# A nanobody against a Vibrio DUF7684 protein, substitution by substitution

The surface this nanobody covers on its target, a DUF7684 domain-containing protein from Vibrio, centres on a helix bearing both acidic and hydrophobic side chains and extends over neighbouring strands and loops. All structures and outcomes here are computed predictions, and none is an experimental measurement.

Target sequence: MEYLHLKKDASHIPALQVGKFRCIIVAEEAVAESWQSKLSSWLVEGGCLYALAWGVNASSWDTSIDIANITYVGDSDLNDANLVVTTWHDDEPLSEVFWFAKHLALHPYYELRDTVVVHISSGEPRKQEFVELLKNA

Starting nanobody: EVQLVESGGGLVKPGGSLRLSCAASGFNISEAKTFWFRQAPGKEREFVSAITYDGDIYYADSVKGRFTISRDNAKNSLYLQMNSLRAEDTAVYYCVTREKDFFYPKVYWGQGTLVTVSS

Predicted complex (target, then binder):
């Protein structure tokens, strides 16, 4: 599991050293639309093929990633291999989102062995908690 | 078969207005996310506007306050009202739909309609 703790409007996003991956977005705060778009583009261009959004404005994350996918994946030649599957979750505990990511977030063309957690919060990191959520899923 | 057909493009002077239409067939537009994208010659594809099946609306910063997306579920059609047009708005405009499927998402494009803003 890779873990990124980002404050909203962070100017620098650390590089990921993974291939194709699933992403769990844990949004504890609202973010600016321009920053959301930048992060969504970064995820898609970085190899995200399954995105699960939980938290504040989760459905807007789902849409932002769809926009990024349509923008950055080959013109009229979007195909199953490069489509990003997106889900959003607003009425379930985070433990169920991690369970979904581990067991049901499948891609028809790639085995997504890597999970990246993007934690958007001005608070303290929660890496150990999220490692346990994924382990116990 | 899913089909998206755009219309309403044309030549207009700066400051003018156009209304684009997209007629959908083969699915219910109320059950999909629908988008307007545009591509000028020699430039990358650019997001313009989106409306979700829940009715949430999104705009690119470059068009906010000038363009209005709308949907008529009874006519199975998507619209883009474009006001205060600028030379920079010259592009082929595409209607795009994305079905939500947890395992096999699908994206469909129309053939596009040309908008030319020229004095």
């Amino acid at each position: 599991m890779e873990y990124l703790h980002l404050k909203k409007d962070a100017s620098h996003i650390p590089a990921l050293q993974v291939g194709k991956f699933r992403c769990i977005i844990v949004a504890e705060e609202a973010v600016a639309e321009s920053w959301q778009s930048k992060l969504s583009s970064w995820l898609v261009e970085g190899g995200c093929l399954y995105a699960l959004a939980w938290g504040v404005n989760a459905s807007s994350w789902d849409t932002s990633i769809d926009i990024a996918n349509i923008t950055y994946v080959g013109d009229s030649d979007l195909n199953d291999a490069n489509l990003v599957v997106t889900t959003w979750h607003d009425d379930e505990p985070l433990s169920e989102v991690f369970w979904f990511a581990k067991h049901l977030a499948l891609h028809p063309y790639y085995e997504l062995r890597d999970t990246v957690v993007v934690h958007i919060s001005s608070g303290e990191p929660r890496k150990q908690e999220f490692v346990e959520l994924l382990k116990n899923a | 078969e899913v089909q998206l057909v755009e219309s309403g493009g044309g030549l207009v002077k700066p400051g003018g207005s156009l209304r684009l239409s997209c007629a959908a067939s083969g699915f219910n537009i109320s059950e999909a996310k629908t988008f307007w994208f545009r591509q000028a010659p020699g430039k990358e594809r650019e997001f313009v506007s989106a409306i979700t099946y829940d009715g949430d609306i999104y705009y690119a910063d470059s068009v906010k306050g000038r363009f209005t997306i709308s949907r008529d579920n009874a006519k199975n059609s998507l619209y883009l009202q474009m006001n205060s047009l600028r030379a920079e708005d010259t592009a082929v405009y595409y209607c795009v739909t994305r079905e939500k499927d947890f395992f096999y998402p699908k994206v469909y494009w129309g053939q596009g309609t040309l908008v030319t803003v020229s004095s």

Numbering runs sequentially along each chain, without an antibody scheme, and residues belong to the binder unless marked as the target's. Each mutant is built on and compared with the baseline, meaning the best design so far.

## D56S/F103V

D56 in CDR2 grazes target S59, while F103 in CDR3 brushes target V85, L104, L106 and P108. The pair is predicted to be harmful and is dropped. Neither new residue holds a contact, and the hydrogen bond from K33 to target T63 is among those lost elsewhere. Shorter side chains may reach too little surface, but the blame cannot be divided.

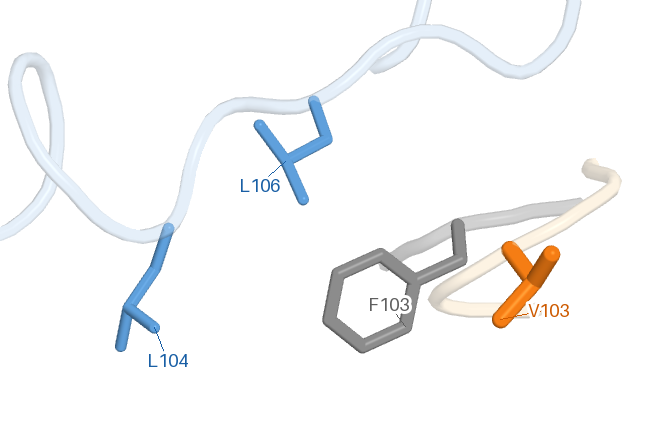
F103V beside target L104 and L106, with the old side chain in gray, the new one in orange and target residues in blue. In every panel, a dashed line is a polar contact in that particular model; some don't hold up in repeat predictions, and the text doesn't count them.

## I29F

I29 in CDR1 makes no lasting contact with the target. Phenylalanine brings a predicted gain and enters the baseline. It makes no lasting contact either, and R45 loses a hydrogen bond to the backbone of target I70, so the contacts do not explain the improvement.

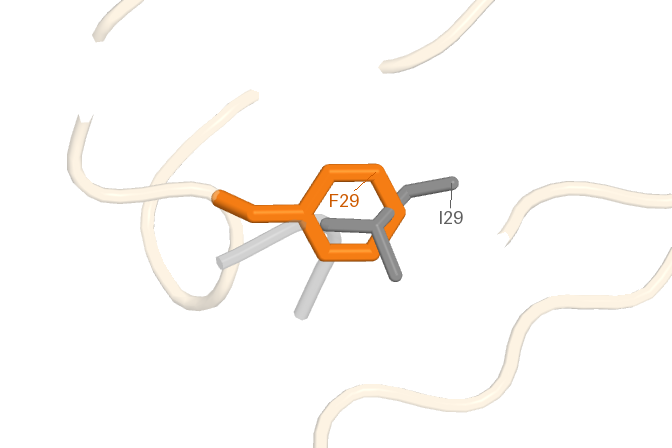
I29F, with no target residue near enough to draw.

## Y58F/Y104N

Y58 in CDR2 rests against target S60 and T63. Y104 in CDR3 lies against target P108 and Y109 and hydrogen-bonds to target D80 and Y109. The result is a predicted loss, so both tyrosines stay. F58 keeps its packing and adds target I67, whereas N104 disengages. Removing the ring at 104 is the likelier cause, though this mutant does not isolate it.

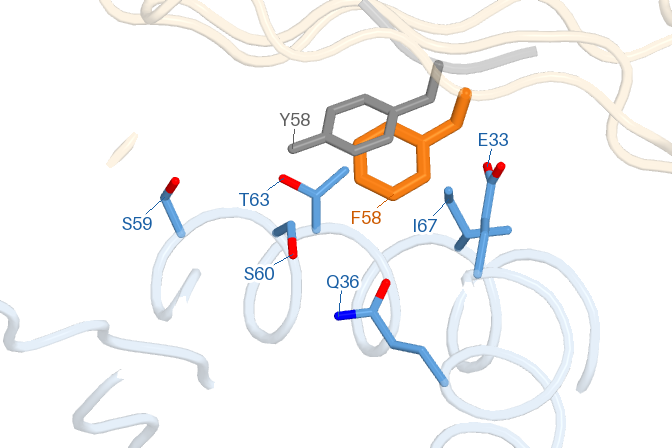
Y58F with nearby target residues, including S60, T63 and I67.

## K100Q/F102I

Both positions are in CDR3. K100, initially paired with target D62, has no stable partner in the current baseline. F102 leans on target T87, and its backbone hydrogen-bonds to target Y50. Together the substitutions are predicted to be helpful, and both carry forward.

Q100 only skims target D62 and T86, and I102 retains the backbone bond, which needs no aromatic ring. These contacts offer no clear reason for the gain, and neither substitution can take the credit alone.

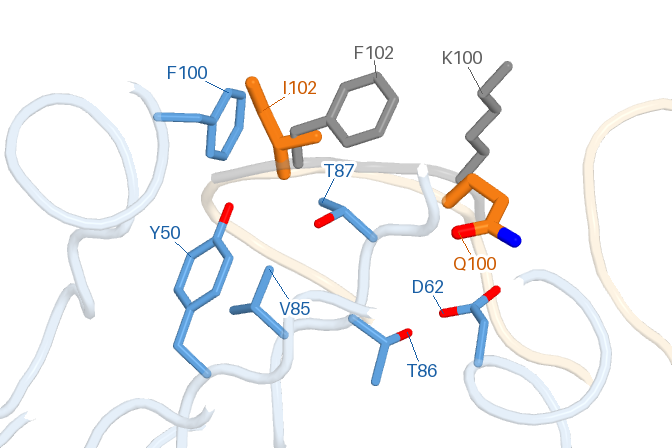
K100Q and F102I among target Y50, D62, T86, T87 and F100.

## R98K

R98 in CDR3 packs against target D66 and forms a salt bridge with it, while hydrogen-bonding to target N69 and the backbone of target V84. Lysine gives a predicted gain and joins the baseline. It preserves those interactions, except that target T86 replaces target N69 as a partner. Its compact ammonium group probably suits this polar site better than arginine's broad guanidinium, while supplying the same charge.

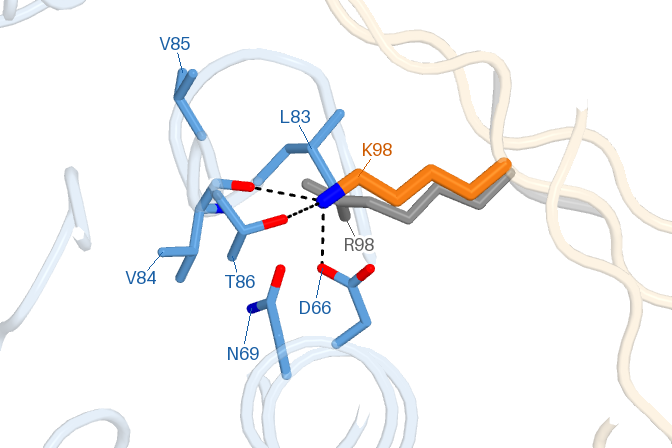
R98K surrounded by target D66, N69, V84 and T86.

## D54N

D54 in CDR2 makes glancing contact with target W88. Asparagine is predicted to be harmless but no improvement, so the baseline stands. It meets the tryptophan just as lightly, suggesting that the negative charge matters little here.

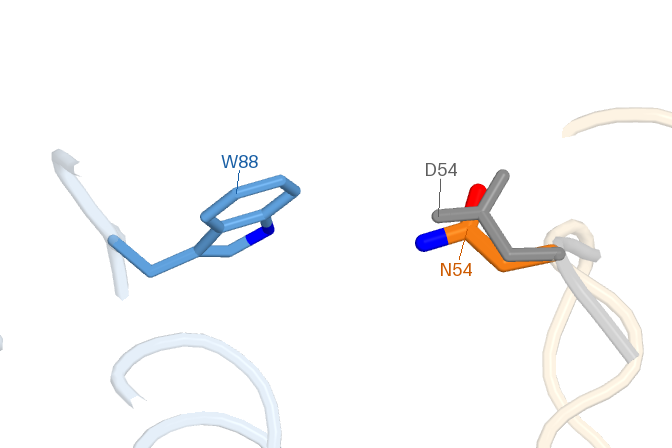
D54N next to target W88.

## F103D

In this baseline, F103 lightly touches target V85, L104 and P108. Aspartate produces a predicted loss and is not kept. It finds no steady partner, I102 loses its backbone bond to target Y50, Y104 leaves target P108, and K33 loses its bond to target T63. A short, charged side chain probably fits this nonpolar patch poorly and unsettles the loop.

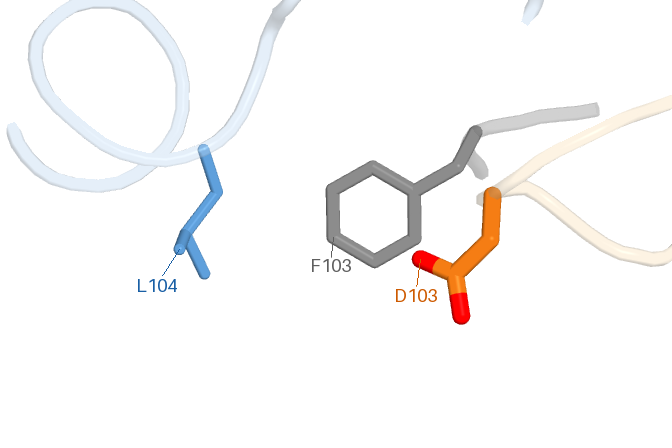
F103D near target L104.

## Y53K/K106G

Y53 in CDR2 just reaches target W88, and K106 in CDR3 forms a salt bridge with target D80. This combination is predicted to be harmful and is discarded. Neither replacement engages the target, and K98 loses its hydrogen bond to target T86. Glycine may loosen CDR3, or the missing tyrosine may matter, but the two effects are not separated.

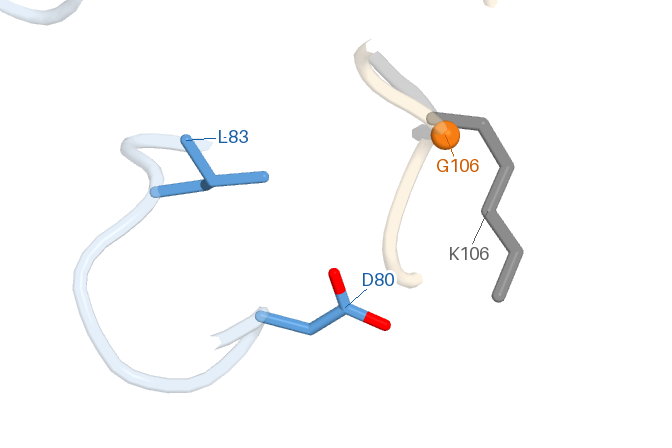
K106G with target D80 and L83.

## K98H

K98 holds its salt bridge to target D66 and hydrogen bonds to target V84 and T86. Histidine causes a large predicted loss, so lysine remains. H98 still rests against target D66 but makes none of the polar interactions. Being shorter and mostly uncharged at neutral pH, it likely lacks the reach and charge that lysine and arginine share.

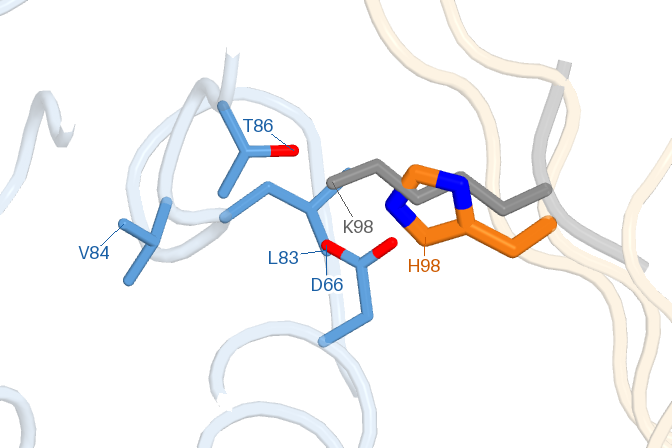
K98H amid target D66, L83, V84 and T86.

## E99R

E99 in CDR3 has no consistent partner on the target. Reversing its charge is predicted to be harmful, and glutamate stays. R99 finds no partner either, while K33 loses its bond to target T63. The effect may be indirect, as the contacts explain little.

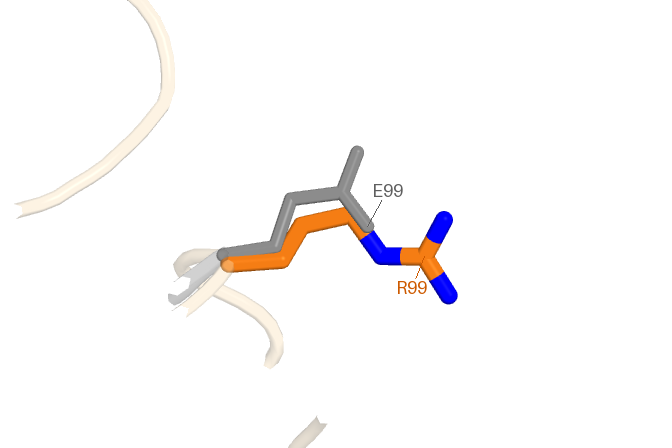
E99R, with no target residue within drawing range.

## K33I

K33 in CDR1 forms salt bridges with target D62 and D66 and a hydrogen bond with target T63. With isoleucine comes a predicted loss, leaving the baseline unchanged. I33 merely grazes those same residues. A hydrocarbon side chain can neither offset their charge nor donate a hydrogen bond, which plausibly accounts for the cost.

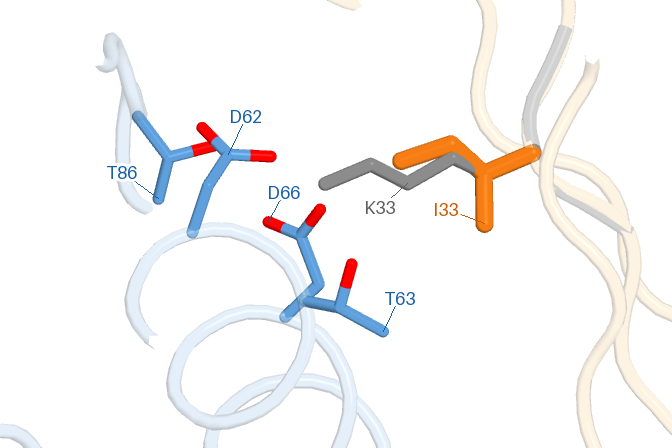
K33I facing target D62, T63, D66 and T86.

## Y104F

Y104 now packs against target P108. Removing its hydroxyl is predicted to be harmless, with no gain to carry forward. F104 keeps the proline contact, so the ring appears to be the useful part, consistent with the loss seen in the mutant containing Y104N.

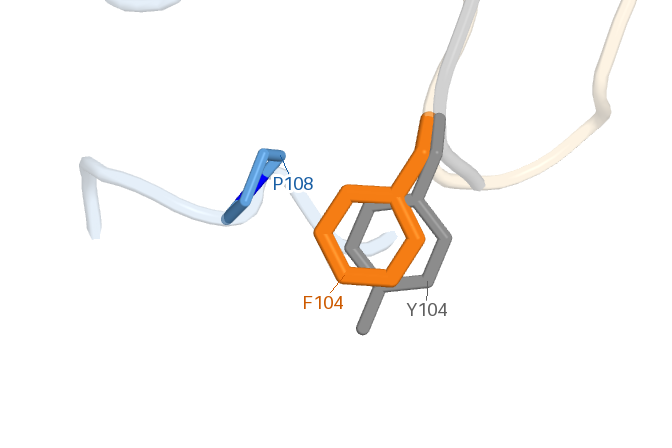
Y104F alongside target P108.

## F103A

The F103 ring sits loosely by target V85, L104 and P108. Trimming it to alanine is predicted to be harmful and is not adopted. A103 only brushes target V85. Meanwhile, I102 loses its bond to target Y50 and its packing against target F100, and K33 again lets go of target T63. Bulk at 103 may help position the neighbouring residues.

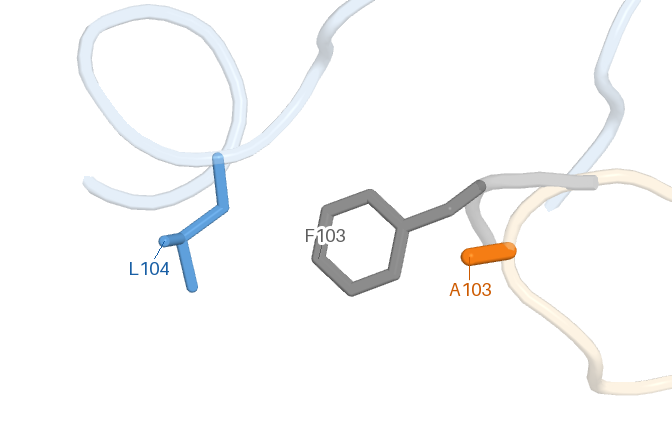
F103A with target L104.

## F103M

Methionine is next to replace F103 at its light contact with target V85, L104 and P108. The predicted effect is neutral, and phenylalanine stays. M103 settles against target L106 and P108. Taken with the alanine, aspartate and valine-containing mutants, this suggests that the position needs a large hydrophobic side chain, though not necessarily an aromatic one.

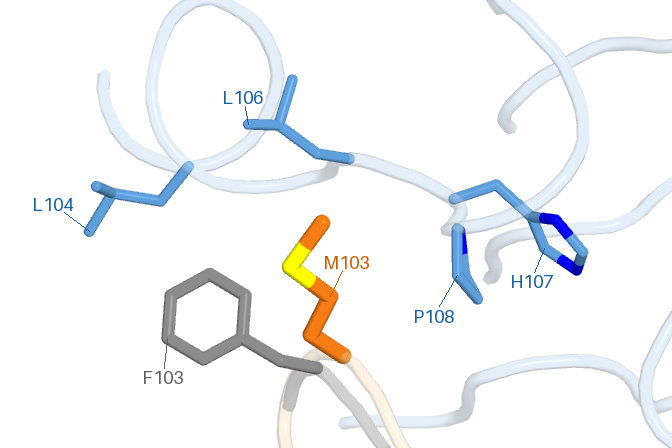
F103M beside target L104, L106, H107 and P108.

## D54T

D54 sits at the fringe of target W88. Threonine yields neither a predicted gain nor a loss, so aspartate is retained. T54 has no persistent contact, supporting the idea that this position is permissive. K33 also loses its bond to target T63 here, so that bond alone is unlikely to explain the earlier losses.

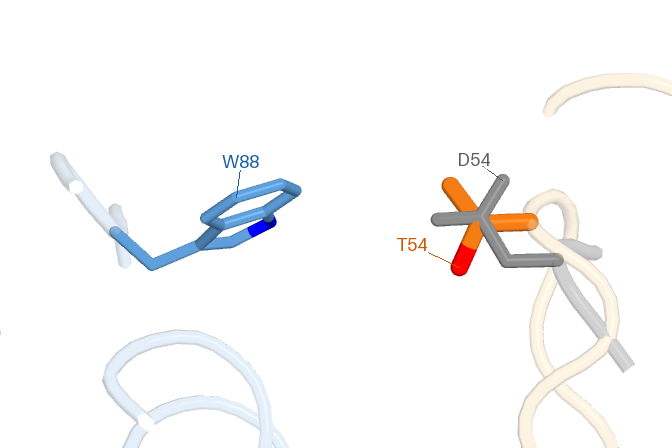
D54T near target W88.

## K106A

K106 pairs with the carboxylate of target D80. Alanine is predicted to be harmless, without displacing the baseline. The salt bridge disappears, and A106 only skims target L83. That ion pair therefore seems dispensable, and the Y53K/K106G loss more likely reflects glycine's flexibility, the change at 53, or both.

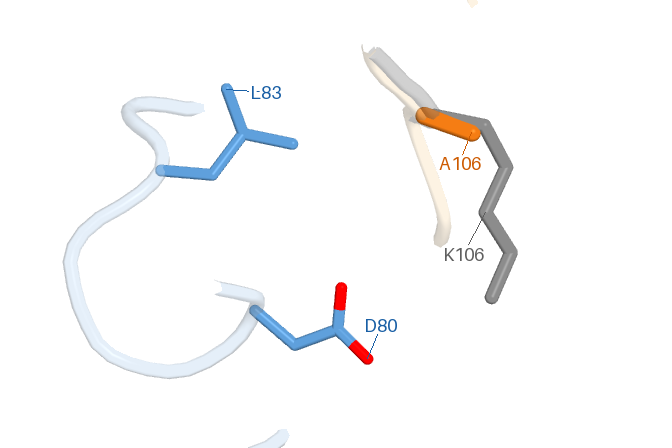
K106A beside target D80 and L83.

## The final design and what this target wants

The best design carries I29F/R98K/K100Q/F102I, a large predicted gain over the start, and its interface is modelled with confidence.

Final sequence: EVQLVESGGGLVKPGGSLRLSCAASGFNFSEAKTFWFRQAPGKEREFVSAITYDGDIYYADSVKGRFTISRDNAKNSLYLQMNSLRAEDTAVYYCVTKEQDIFYPKVYWGQGTLVTVSS

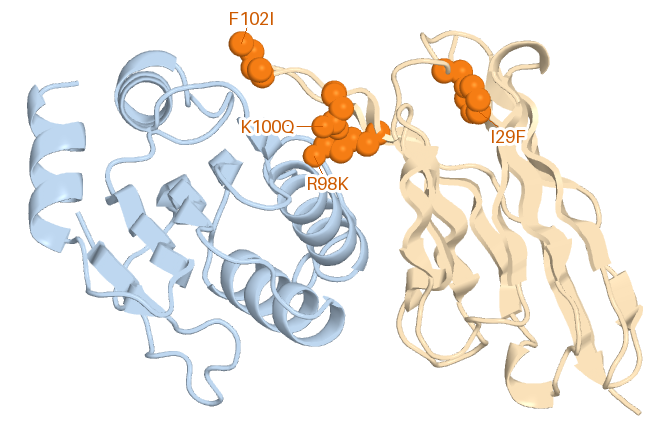
The final complex, with the target in pale blue, the binder in pale orange and side chains that differ from the start as orange spheres.

The predictions favor long, positively charged side chains facing the helix's acidic residues. K33 pairs with target D62 and D66, while K98 links target D66, V84 and T86. At 98, lysine is preferred to arginine, and histidine fares far worse than lysine.

Further along the helix, target I67, I70 and T71 are covered by F35, F37, F47, V96 and W109, although no mutant tests these positions. CDR3 spreads over the adjoining strands and loops, with I102 bonding through its backbone to target Y50, and P105 and V107 covering target L78, L83 and V85. Here the predictions favor a large hydrophobic residue at 103 and probably an aromatic ring at 104. They also favor phenylalanine at 29, for reasons the contacts do not reveal.

Position 54 tolerates asparagine or threonine, and 106 tolerates alanine. The changes to avoid, according to the predictions, are removing the positive charge at 33 or 98, placing a small or acidic residue at 103, and putting arginine at 99.